Mutating an antibody Fv against an L7Ae-like ribosomal protein

The target was the 50S ribosomal protein L7Ae-like protein from Bacillota: MPHRLDKSQKVVGAKQTLKAIEAGEAELVYLAQNADEHVTGPIRRECEANGIDIVEVETMTELGKACSIEVGAAVATVIKPTFS

The starting antibody Fv, numbered sequentially along each chain, was: VH: QVQLVQSGAEVKKPGASVKVSCKASGYTFTVNIDSWVRQAPGQGIEWMGWIADHIPLANYAQKVQGRVTMTTDRSTSTAYMDLRSLRSDDTAVYYCARAIIFRGPRGGPNYSITVWGQGTTVTVSS VL: DVVMTQSPLSLPVTLGQPASISCRSSQSLQYRYGPTKLNWFQQRPGQSPRRLIYKVSNRASGVPDRFSGSGSGTDFTLKISRVEAEDVGFYYCMQTTYLPYTFGGGTKVEIK

This is the structural model for those sequences.
Amino acid sequence: MPHRLDKSQKVVGAKQTLKAIEAGEAELVYLAQNADEHVTGPIRRECEANGIDIVEVETMTELGKACSIEVGAAVATVIKPTFS
Amino acid sequence: QVQLVQSGAEVKKPGASVKVSCKASGYTFTVNIDSWVRQAPGQGIEWMGWIADHIPLANYAQKVQGRVTMTTDRSTSTAYMDLRSLRSDDTAVYYCARAIIFRGPRGGPNYSITVWGQGTTVTVSS
Amino acid sequence: DVVMTQSPLSLPVTLGQPASISCRSSQSLQYRYGPTKLNWFQQRPGQSPRRLIYKVSNRASGVPDRFSGSGSGTDFTLKISRVEAEDVGFYYCMQTTYLPYTFGGGTKVEIK
């Protein structure tokens, strides 16, 4: 596995994720299934429209812990590297 | 191209554990999701769970919850499935499947493919 | 857990004729704002499964256009427009909309 894989950027949160999708920067999106559909629904729609894979996560607690940032996270997004 | 090579067949007694490995040969990729399924003789396919290789996140099917642990080793491109407290109804062919995401250009779509391992036969007999 | 029920369990067919396999889920697979993640897999004798269809109706790469998927909500169908000898084997639907992911029981397609 290339060393750069361990340095992939991530953003957390619906607002940052939507911006990343709009900018064509989103590589993969994680969504918590126990999150409010009003939060996750627009992200699911944008992912489908832009050909971005979604990985389902059971709970916001699990996703937050996996991102090492908040008590819970509804959305986390892996960011494509910047092109040279 | 990427191939997934699984560890060899195992014969176990009830109560033992088995650990099946799934190693990618060829080029490694930035983000992988490894899924494990199994198929008992003459039966359908049962999903066991998945694990991500870039964040510490896994999900297990309820039927095996508490008896299964999935892990990855990014340095060797290998995923593992450890099933404990084996019973005769765990006799099955175990498959790994890896979803591999290829980056598209900025502003363009990503690609993804799924590659399957050859299967590992686990026989649990008294 | 979402239960996936396939019918028929066994489907003997004549070469060149159409085949149709049904899959029903115990609850709707439709998110309010997301795709329906209903997949179809083929497993030929002695081989690993391979994906034929994803998101209800999209053919995976390399899958012949004689395979098509349709449906919505709880009712889904895989069709083979003209069965060929290489189509013998088991076919499974699988939902990946809700965790845990679940498979249908399978349908055996065999030539008569």

Nothing was measured in a laboratory: every structure and outcome here is a computed prediction.

The first variant combined heavy-chain Leu57Thr and Arg106Tyr. Leu57, in CDR-H2, lay against target Tyr30, Val57, Glu62 and Ala66, while Arg106, in CDR-H3, formed a salt bridge with target Glu25. With both mutations, engagement with the target was predicted to be impaired, and the starting sequence remained the working design. The variant could not be placed reliably on the target. Lost hydrophobic surface or lost charge pairing could each have been responsible.

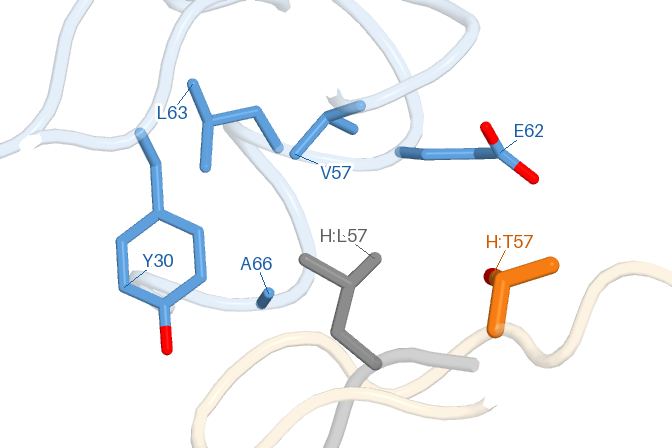
Heavy-chain Leu57Thr overlaid on the earlier pose near target Tyr30, Val57, Glu62 and Ala66, with the old side chain gray, the new one orange and target residues blue. Each close-up shows one of several predicted models, with close polar atoms joined by dashes; a bond that most other predictions lack is treated as absent in the text.

Heavy-chain Ala52Ser and Ile55Met came next, both in CDR-H2. Ala52 only grazed target Tyr30, and Ile55 rested on target Lys10, Tyr30 and Ala66. The pair seemed to help predicted binding and entered the working design. Ser52 hydrogen-bonded to Tyr30, Met55 kept the Tyr30 and Ala66 contacts, and heavy-chain Trp50 now also reached Tyr30. The added hydroxyl and the flexible methionine may both have suited this tyrosine, though this comparison could not separate them.

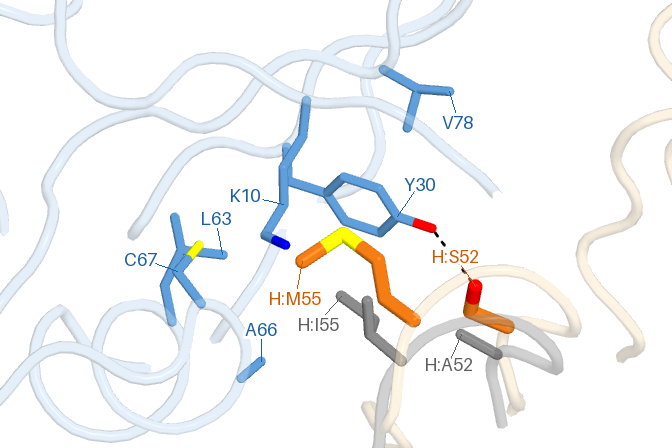
Heavy-chain Ala52Ser and Ile55Met with target Lys10, Tyr30 and Ala66.

Heavy-chain Met55Trp put a large ring system where methionine touched target Tyr30 and Ala66. The computed verdict was strongly destabilizing for binding, and Met55 stayed. No dependable pose emerged. Tryptophan was probably too bulky and rigid for the space between the strand bearing Tyr30 and the helix bearing Ala66.

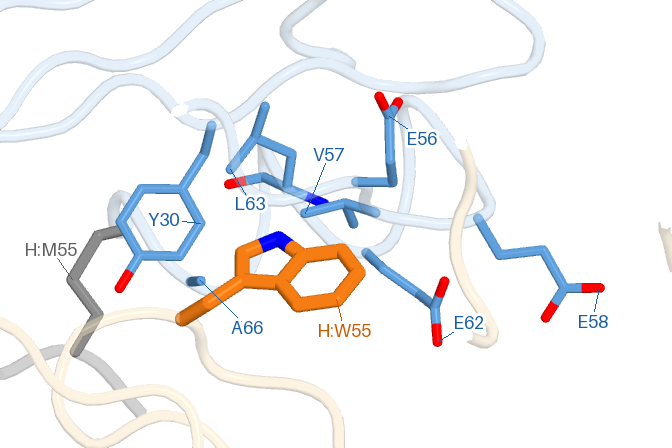
Heavy-chain Met55Trp overlaid on the earlier pose near target Tyr30, Leu63 and Ala66.

Heavy-chain Trp50Ile was paired with light-chain Tyr98Asn. Trp50 covered target Tyr30 and Val55, whereas Tyr98, in CDR-L3, only brushed target Gln33. Carrying both, the antibody was predicted to bind far worse than the working design, and they were dropped. Its position on the target was uncertain. Losing the broad tryptophan ring seemed the likelier cause, although neither mutation was tested alone.

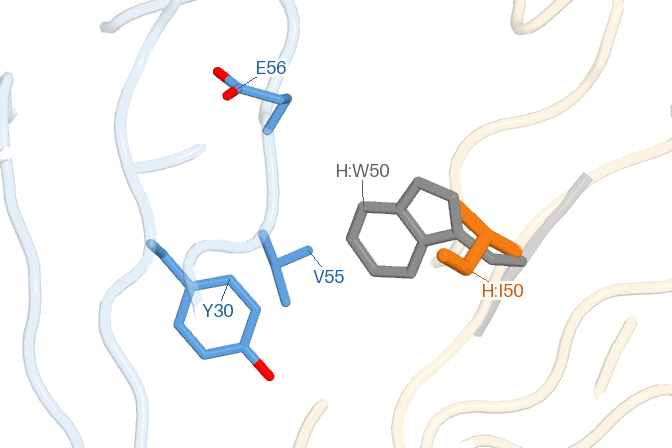
Heavy-chain Trp50Ile overlaid on the earlier pose near target Tyr30, Val55 and Glu56.

Heavy-chain Val31Ile added one carbon to a CDR-H1 residue that touched target Glu27. Given this mutation, the antibody was expected to bind better, and it was carried forward. Ile31 retained Glu27 and also reached target Leu5, as did heavy-chain framework Arg74. The longer side chain plausibly buried more nonpolar surface without demanding a different shape.

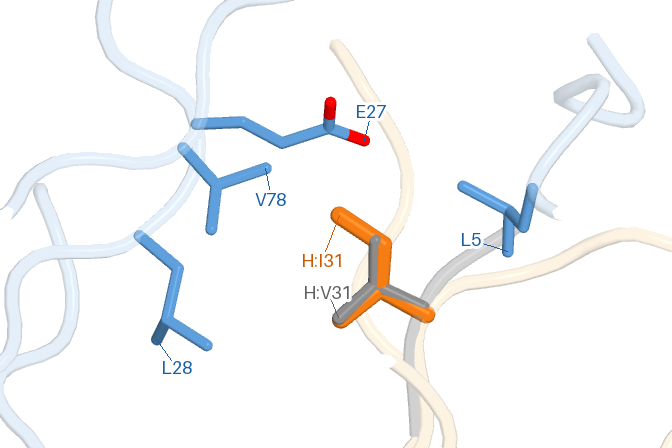
Heavy-chain Val31Ile with target Leu5, Glu27, Leu28 and Val78.

Heavy-chain Met55Ile restored the original residue where methionine met target Tyr30 and Ala66, leaving Ser52 in place. This variant was predicted to bind less avidly than the working design, so Met55 was retained. Isoleucine touched the same two residues, but heavy-chain His54 lost its hydrogen bond to Tyr30 and heavy-chain Leu57 lost contact with that ring. An unbranched, flexible side chain apparently fitted here better than either branched isoleucine or bulky tryptophan.

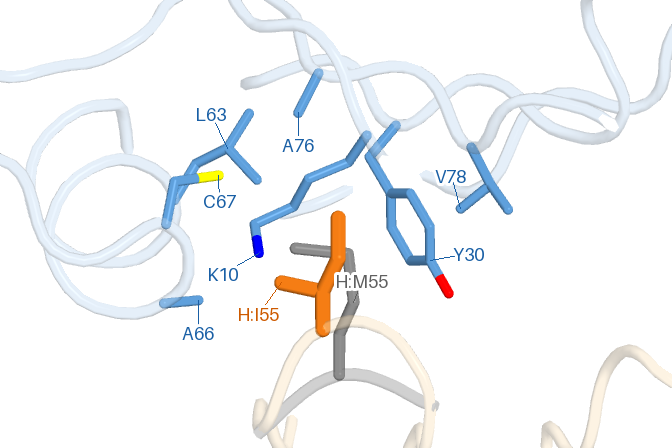
Heavy-chain Met55Ile with target Lys10, Tyr30, Leu63 and Ala66.

Heavy-chain Ile33Gln made a CDR-H1 residue polar where it leaned on target Val55. Engagement was predicted to be impaired, and Ile33 was kept. Glutamine made only marginal contact with Val55, and the hydrogen bond from heavy-chain His54 to target Tyr30 disappeared. An amide was probably a poor match for this nonpolar strand surface.

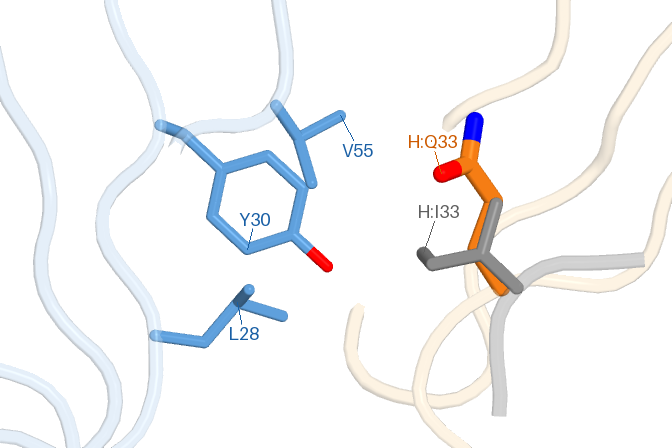
Heavy-chain Ile33Gln with target Leu28, Tyr30 and Val55.

Heavy-chain Pro105Arg replaced a CDR-H3 proline that skimmed target Lys80. The change seemed to help predicted binding and joined the working design. Arg105 itself made only light contact with target Lys80 and Phe83, but heavy-chain Arg103 gained hydrogen bonds to target Ser8 and the Ile79 backbone, while a few contacts elsewhere were lost. The benefit may have been indirect, with removal of the proline letting the loop settle differently.

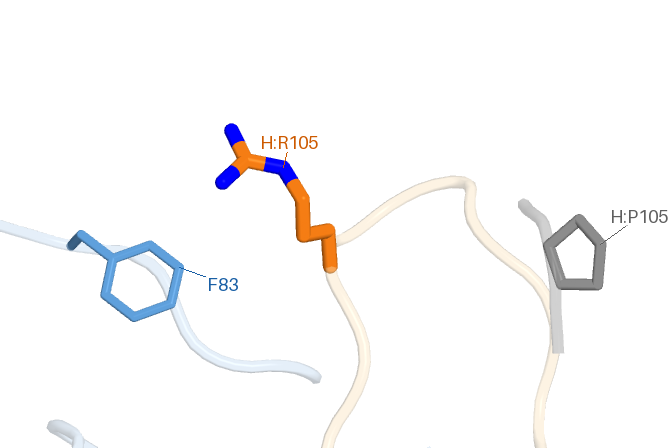
Heavy-chain Pro105Arg near target Phe83, with the earlier antibody overlaid on the new pose.

Heavy-chain Ile101Asn altered a CDR-H3 residue that sat against target Leu28. The computed verdict was strongly destabilizing for binding, and the mutation was discarded. Asn101 hydrogen-bonded to the backbone of target Glu27 but gave up Leu28, and heavy-chain Arg103 and Gly104 lost hydrogen bonds. One new polar bond apparently could not replace a hydrophobic anchor for the loop.

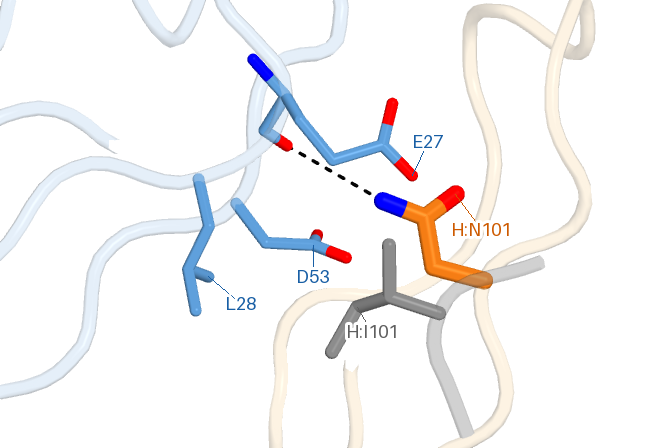
Heavy-chain Ile101Asn with target Glu27, Leu28 and Asp53.

Heavy-chain His54Tyr was combined with light-chain Tyr31Ser. His54 hydrogen-bonded to target Ser8 and touched Val78. Tyr31, in CDR-L1, lay against target Glu37 and Arg44 and hydrogen-bonded to the latter. With this pair, modelled binding fell far below that of the working design, and neither was kept. No trustworthy pose was found. Crowding by the larger heavy-chain ring or a gap left by the small serine might have explained it.

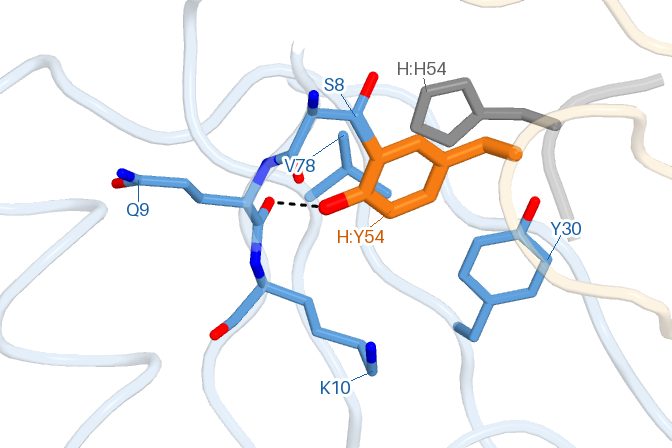
Heavy-chain His54Tyr with target Ser8, Lys10, Tyr30 and Val78.

Heavy-chain Arg106Asn changed the arginine that formed a salt bridge with target Glu25 and also touched Lys80 and Thr82. Given this mutation, the antibody was expected to bind far worse, so Arg106 remained. Asn106 held no lasting contact with the target, and heavy-chain Arg103 lost its salt bridge to target Glu27 along with hydrogen bonds. Arginine's reach and charge probably helped secure the loop, consistent with the earlier variant carrying tyrosine here.

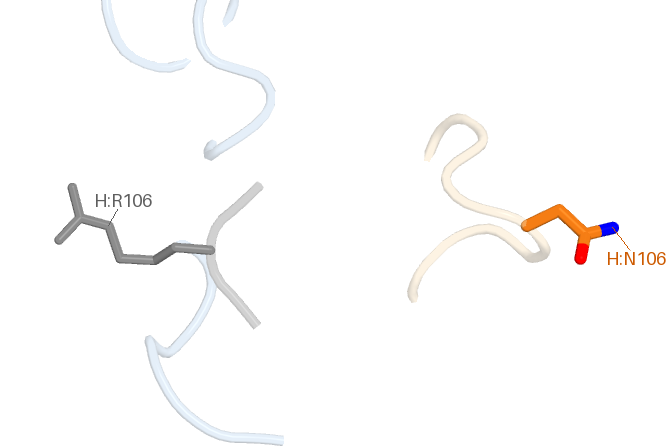
Heavy-chain Arg106Asn, with the earlier antibody overlaid on the new pose.

Heavy-chain Gly104Ala added a methyl group to a CDR-H3 residue whose backbone hydrogen-bonded to target Glu27. The variant was predicted to bind about as well as the working design, which kept Gly104. Alanine only grazed target Glu27, Lys80 and Pro81. Heavy-chain Arg106 gained a backbone hydrogen bond to target Pro81 while heavy-chain Gly107 lost one to target Gly24, suggesting a roughly even trade.

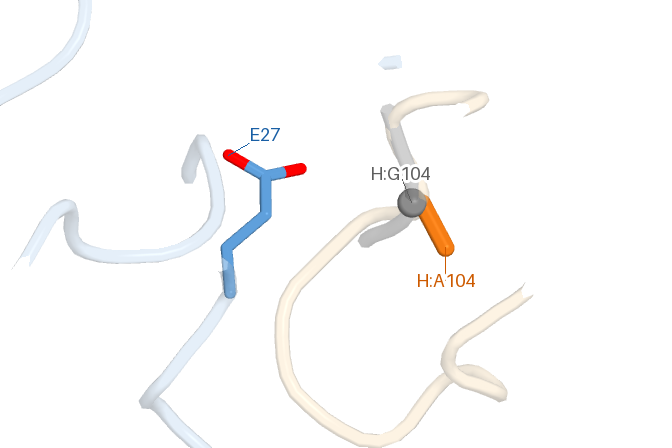
Heavy-chain Gly104Ala beside target Glu27.

Heavy-chain Ala99Leu enlarged a residue at the base of CDR-H3 that had no consistent target contact. Engagement was predicted to be enhanced, and Leu99 entered the working design. It reached target Asp53, while heavy-chain Ile33 gained contact with target Tyr30 and heavy-chain His54 regained its hydrogen bond to that residue. Leucine offers nothing to an aspartate's charge, so it more likely filled empty space and steadied its neighbours.

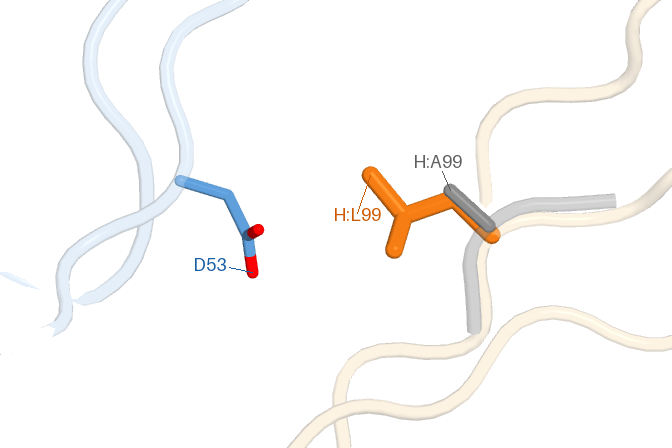
Heavy-chain Ala99Leu beside target Asp53.

Heavy-chain Asn110Glu placed a negative charge on a CDR-H3 residue that hydrogen-bonded to target Lys80. The change seemed to hurt predicted binding, and Asn110 stayed. Glu110 did form a salt bridge with Lys80, but heavy-chain Gly104 lost its bond to target Glu27. The nearby acidic Glu27 may have made a carboxylate unwelcome despite the lysine.

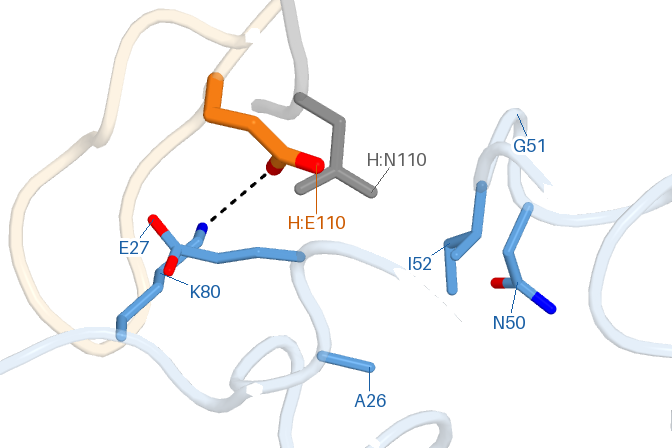
Heavy-chain Asn110Glu with target Ala26, Glu27 and Lys80.

Light-chain Tyr98His exchanged one ring for another at a position that brushed target Gln33. The computed verdict was neutral for binding, and the working design was unchanged. Histidine brushed Gln33 just as lightly, and new contacts from light-chain Arg32 to target Glu37 and His38 brought no evident gain. This side chain seemed peripheral to the interface.

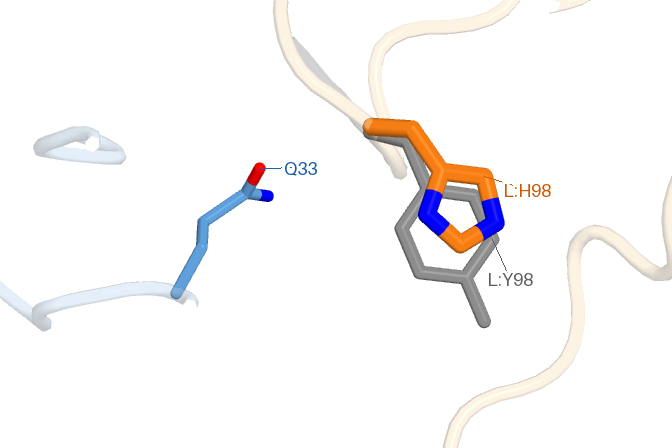
Light-chain Tyr98His beside target Gln33.

Heavy-chain Gly108Thr was tried with light-chain Tyr31Arg. The Gly108 backbone hydrogen-bonded to target Lys80, and Tyr31 hydrogen-bonded to target Gln33 and Arg44 while lying against the latter. Carrying both, the antibody was essentially unchanged in predicted binding, and neither was adopted. Thr108 preserved the backbone bond. Arg31 formed salt bridges with target Glu37 and Glu56 but sat close to the positive Arg44, so attraction and repulsion may have cancelled.

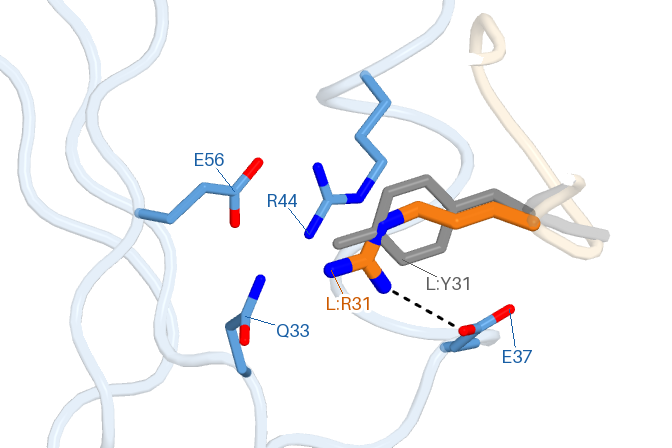
Light-chain Tyr31Arg with target Gln33, Glu37, Arg44 and Glu56.

Heavy-chain Arg103Asn shortened a residue that formed a salt bridge with target Glu27, touched Pro81 and hydrogen-bonded to the Ile79 backbone. Given this mutation, the antibody was expected to bind about the same, and Arg103 was left in place. Asn103 hydrogen-bonded to Glu27 and kept the Pro81 contact. A neutral donor apparently sufficed here, unlike at heavy-chain position 106.

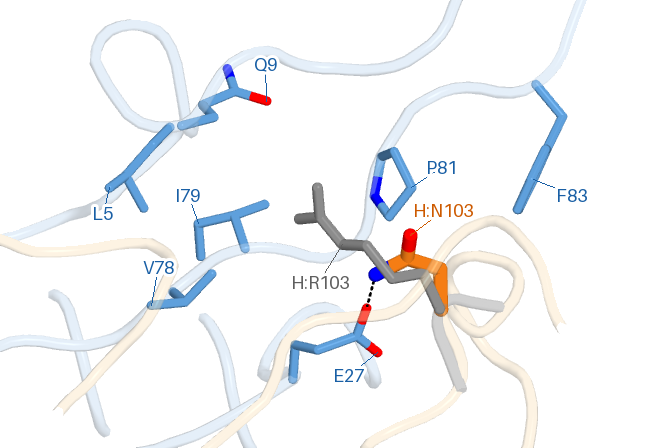
Heavy-chain Arg103Asn with target Glu27, Ile79 and Pro81.

The best design carried heavy-chain Val31Ile, Ala52Ser, Ile55Met, Ala99Leu and Pro105Arg. It had a confidently modelled interface and was predicted to bind far better than the start: VH: QVQLVQSGAEVKKPGASVKVSCKASGYTFTINIDSWVRQAPGQGIEWMGWISDHMPLANYAQKVQGRVTMTTDRSTSTAYMDLRSLRSDDTAVYYCARLIIFRGRRGGPNYSITVWGQGTTVTVSS VL: DVVMTQSPLSLPVTLGQPASISCRSSQSLQYRYGPTKLNWFQQRPGQSPRRLIYKVSNRASGVPDRFSGSGSGTDFTLKISRVEAEDVGFYYCMQTTYLPYTFGGGTKVEIK

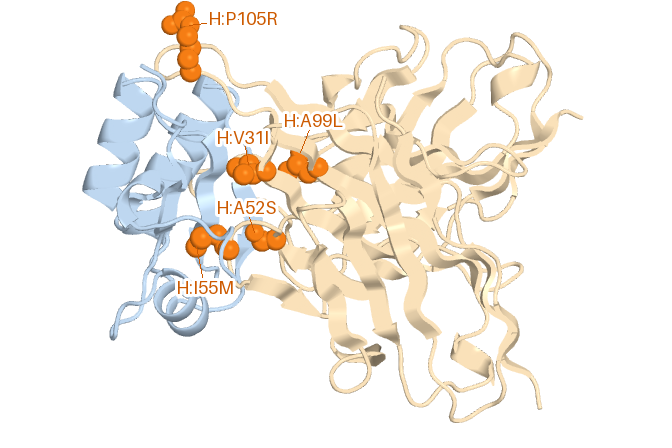
The final complex, with the target pale blue, the antibody pale orange and side chains differing from the start as orange spheres.

The predictions favored hydrophobic cover over target Leu28, Tyr30, Val55, Val57 and Ala66. Heavy-chain Ile31, Ile33, Trp50, Leu57 and Ile101 supplied it, with flexible methionine preferred at heavy-chain position 55 and leucine filling space at 99. Heavy-chain Ser52 and His54 added hydrogen bonds to target Tyr30, although the evidence for Trp50, Ser52, His54 and Leu57 came only from paired mutations.

Around target Glu25, Glu27 and Lys80, the predictions favored a long, positive side chain at heavy-chain position 106, neutral asparagine at 110 and arginine over proline at 105. Heavy-chain position 103 accepted either arginine or asparagine. The light chain contributed salt bridges from Lys37 and Lys55 to target Glu56 and Glu48, respectively, and none of its tested mutations brought a predicted gain.

The changes to avoid, by these predictions, were polar replacements at heavy-chain positions 33 and 101, bulk or branching at 55, loss of arginine at 106 and negative charge at 110. A new hydrogen bond or salt bridge was not enough by itself when existing contacts were lost with it.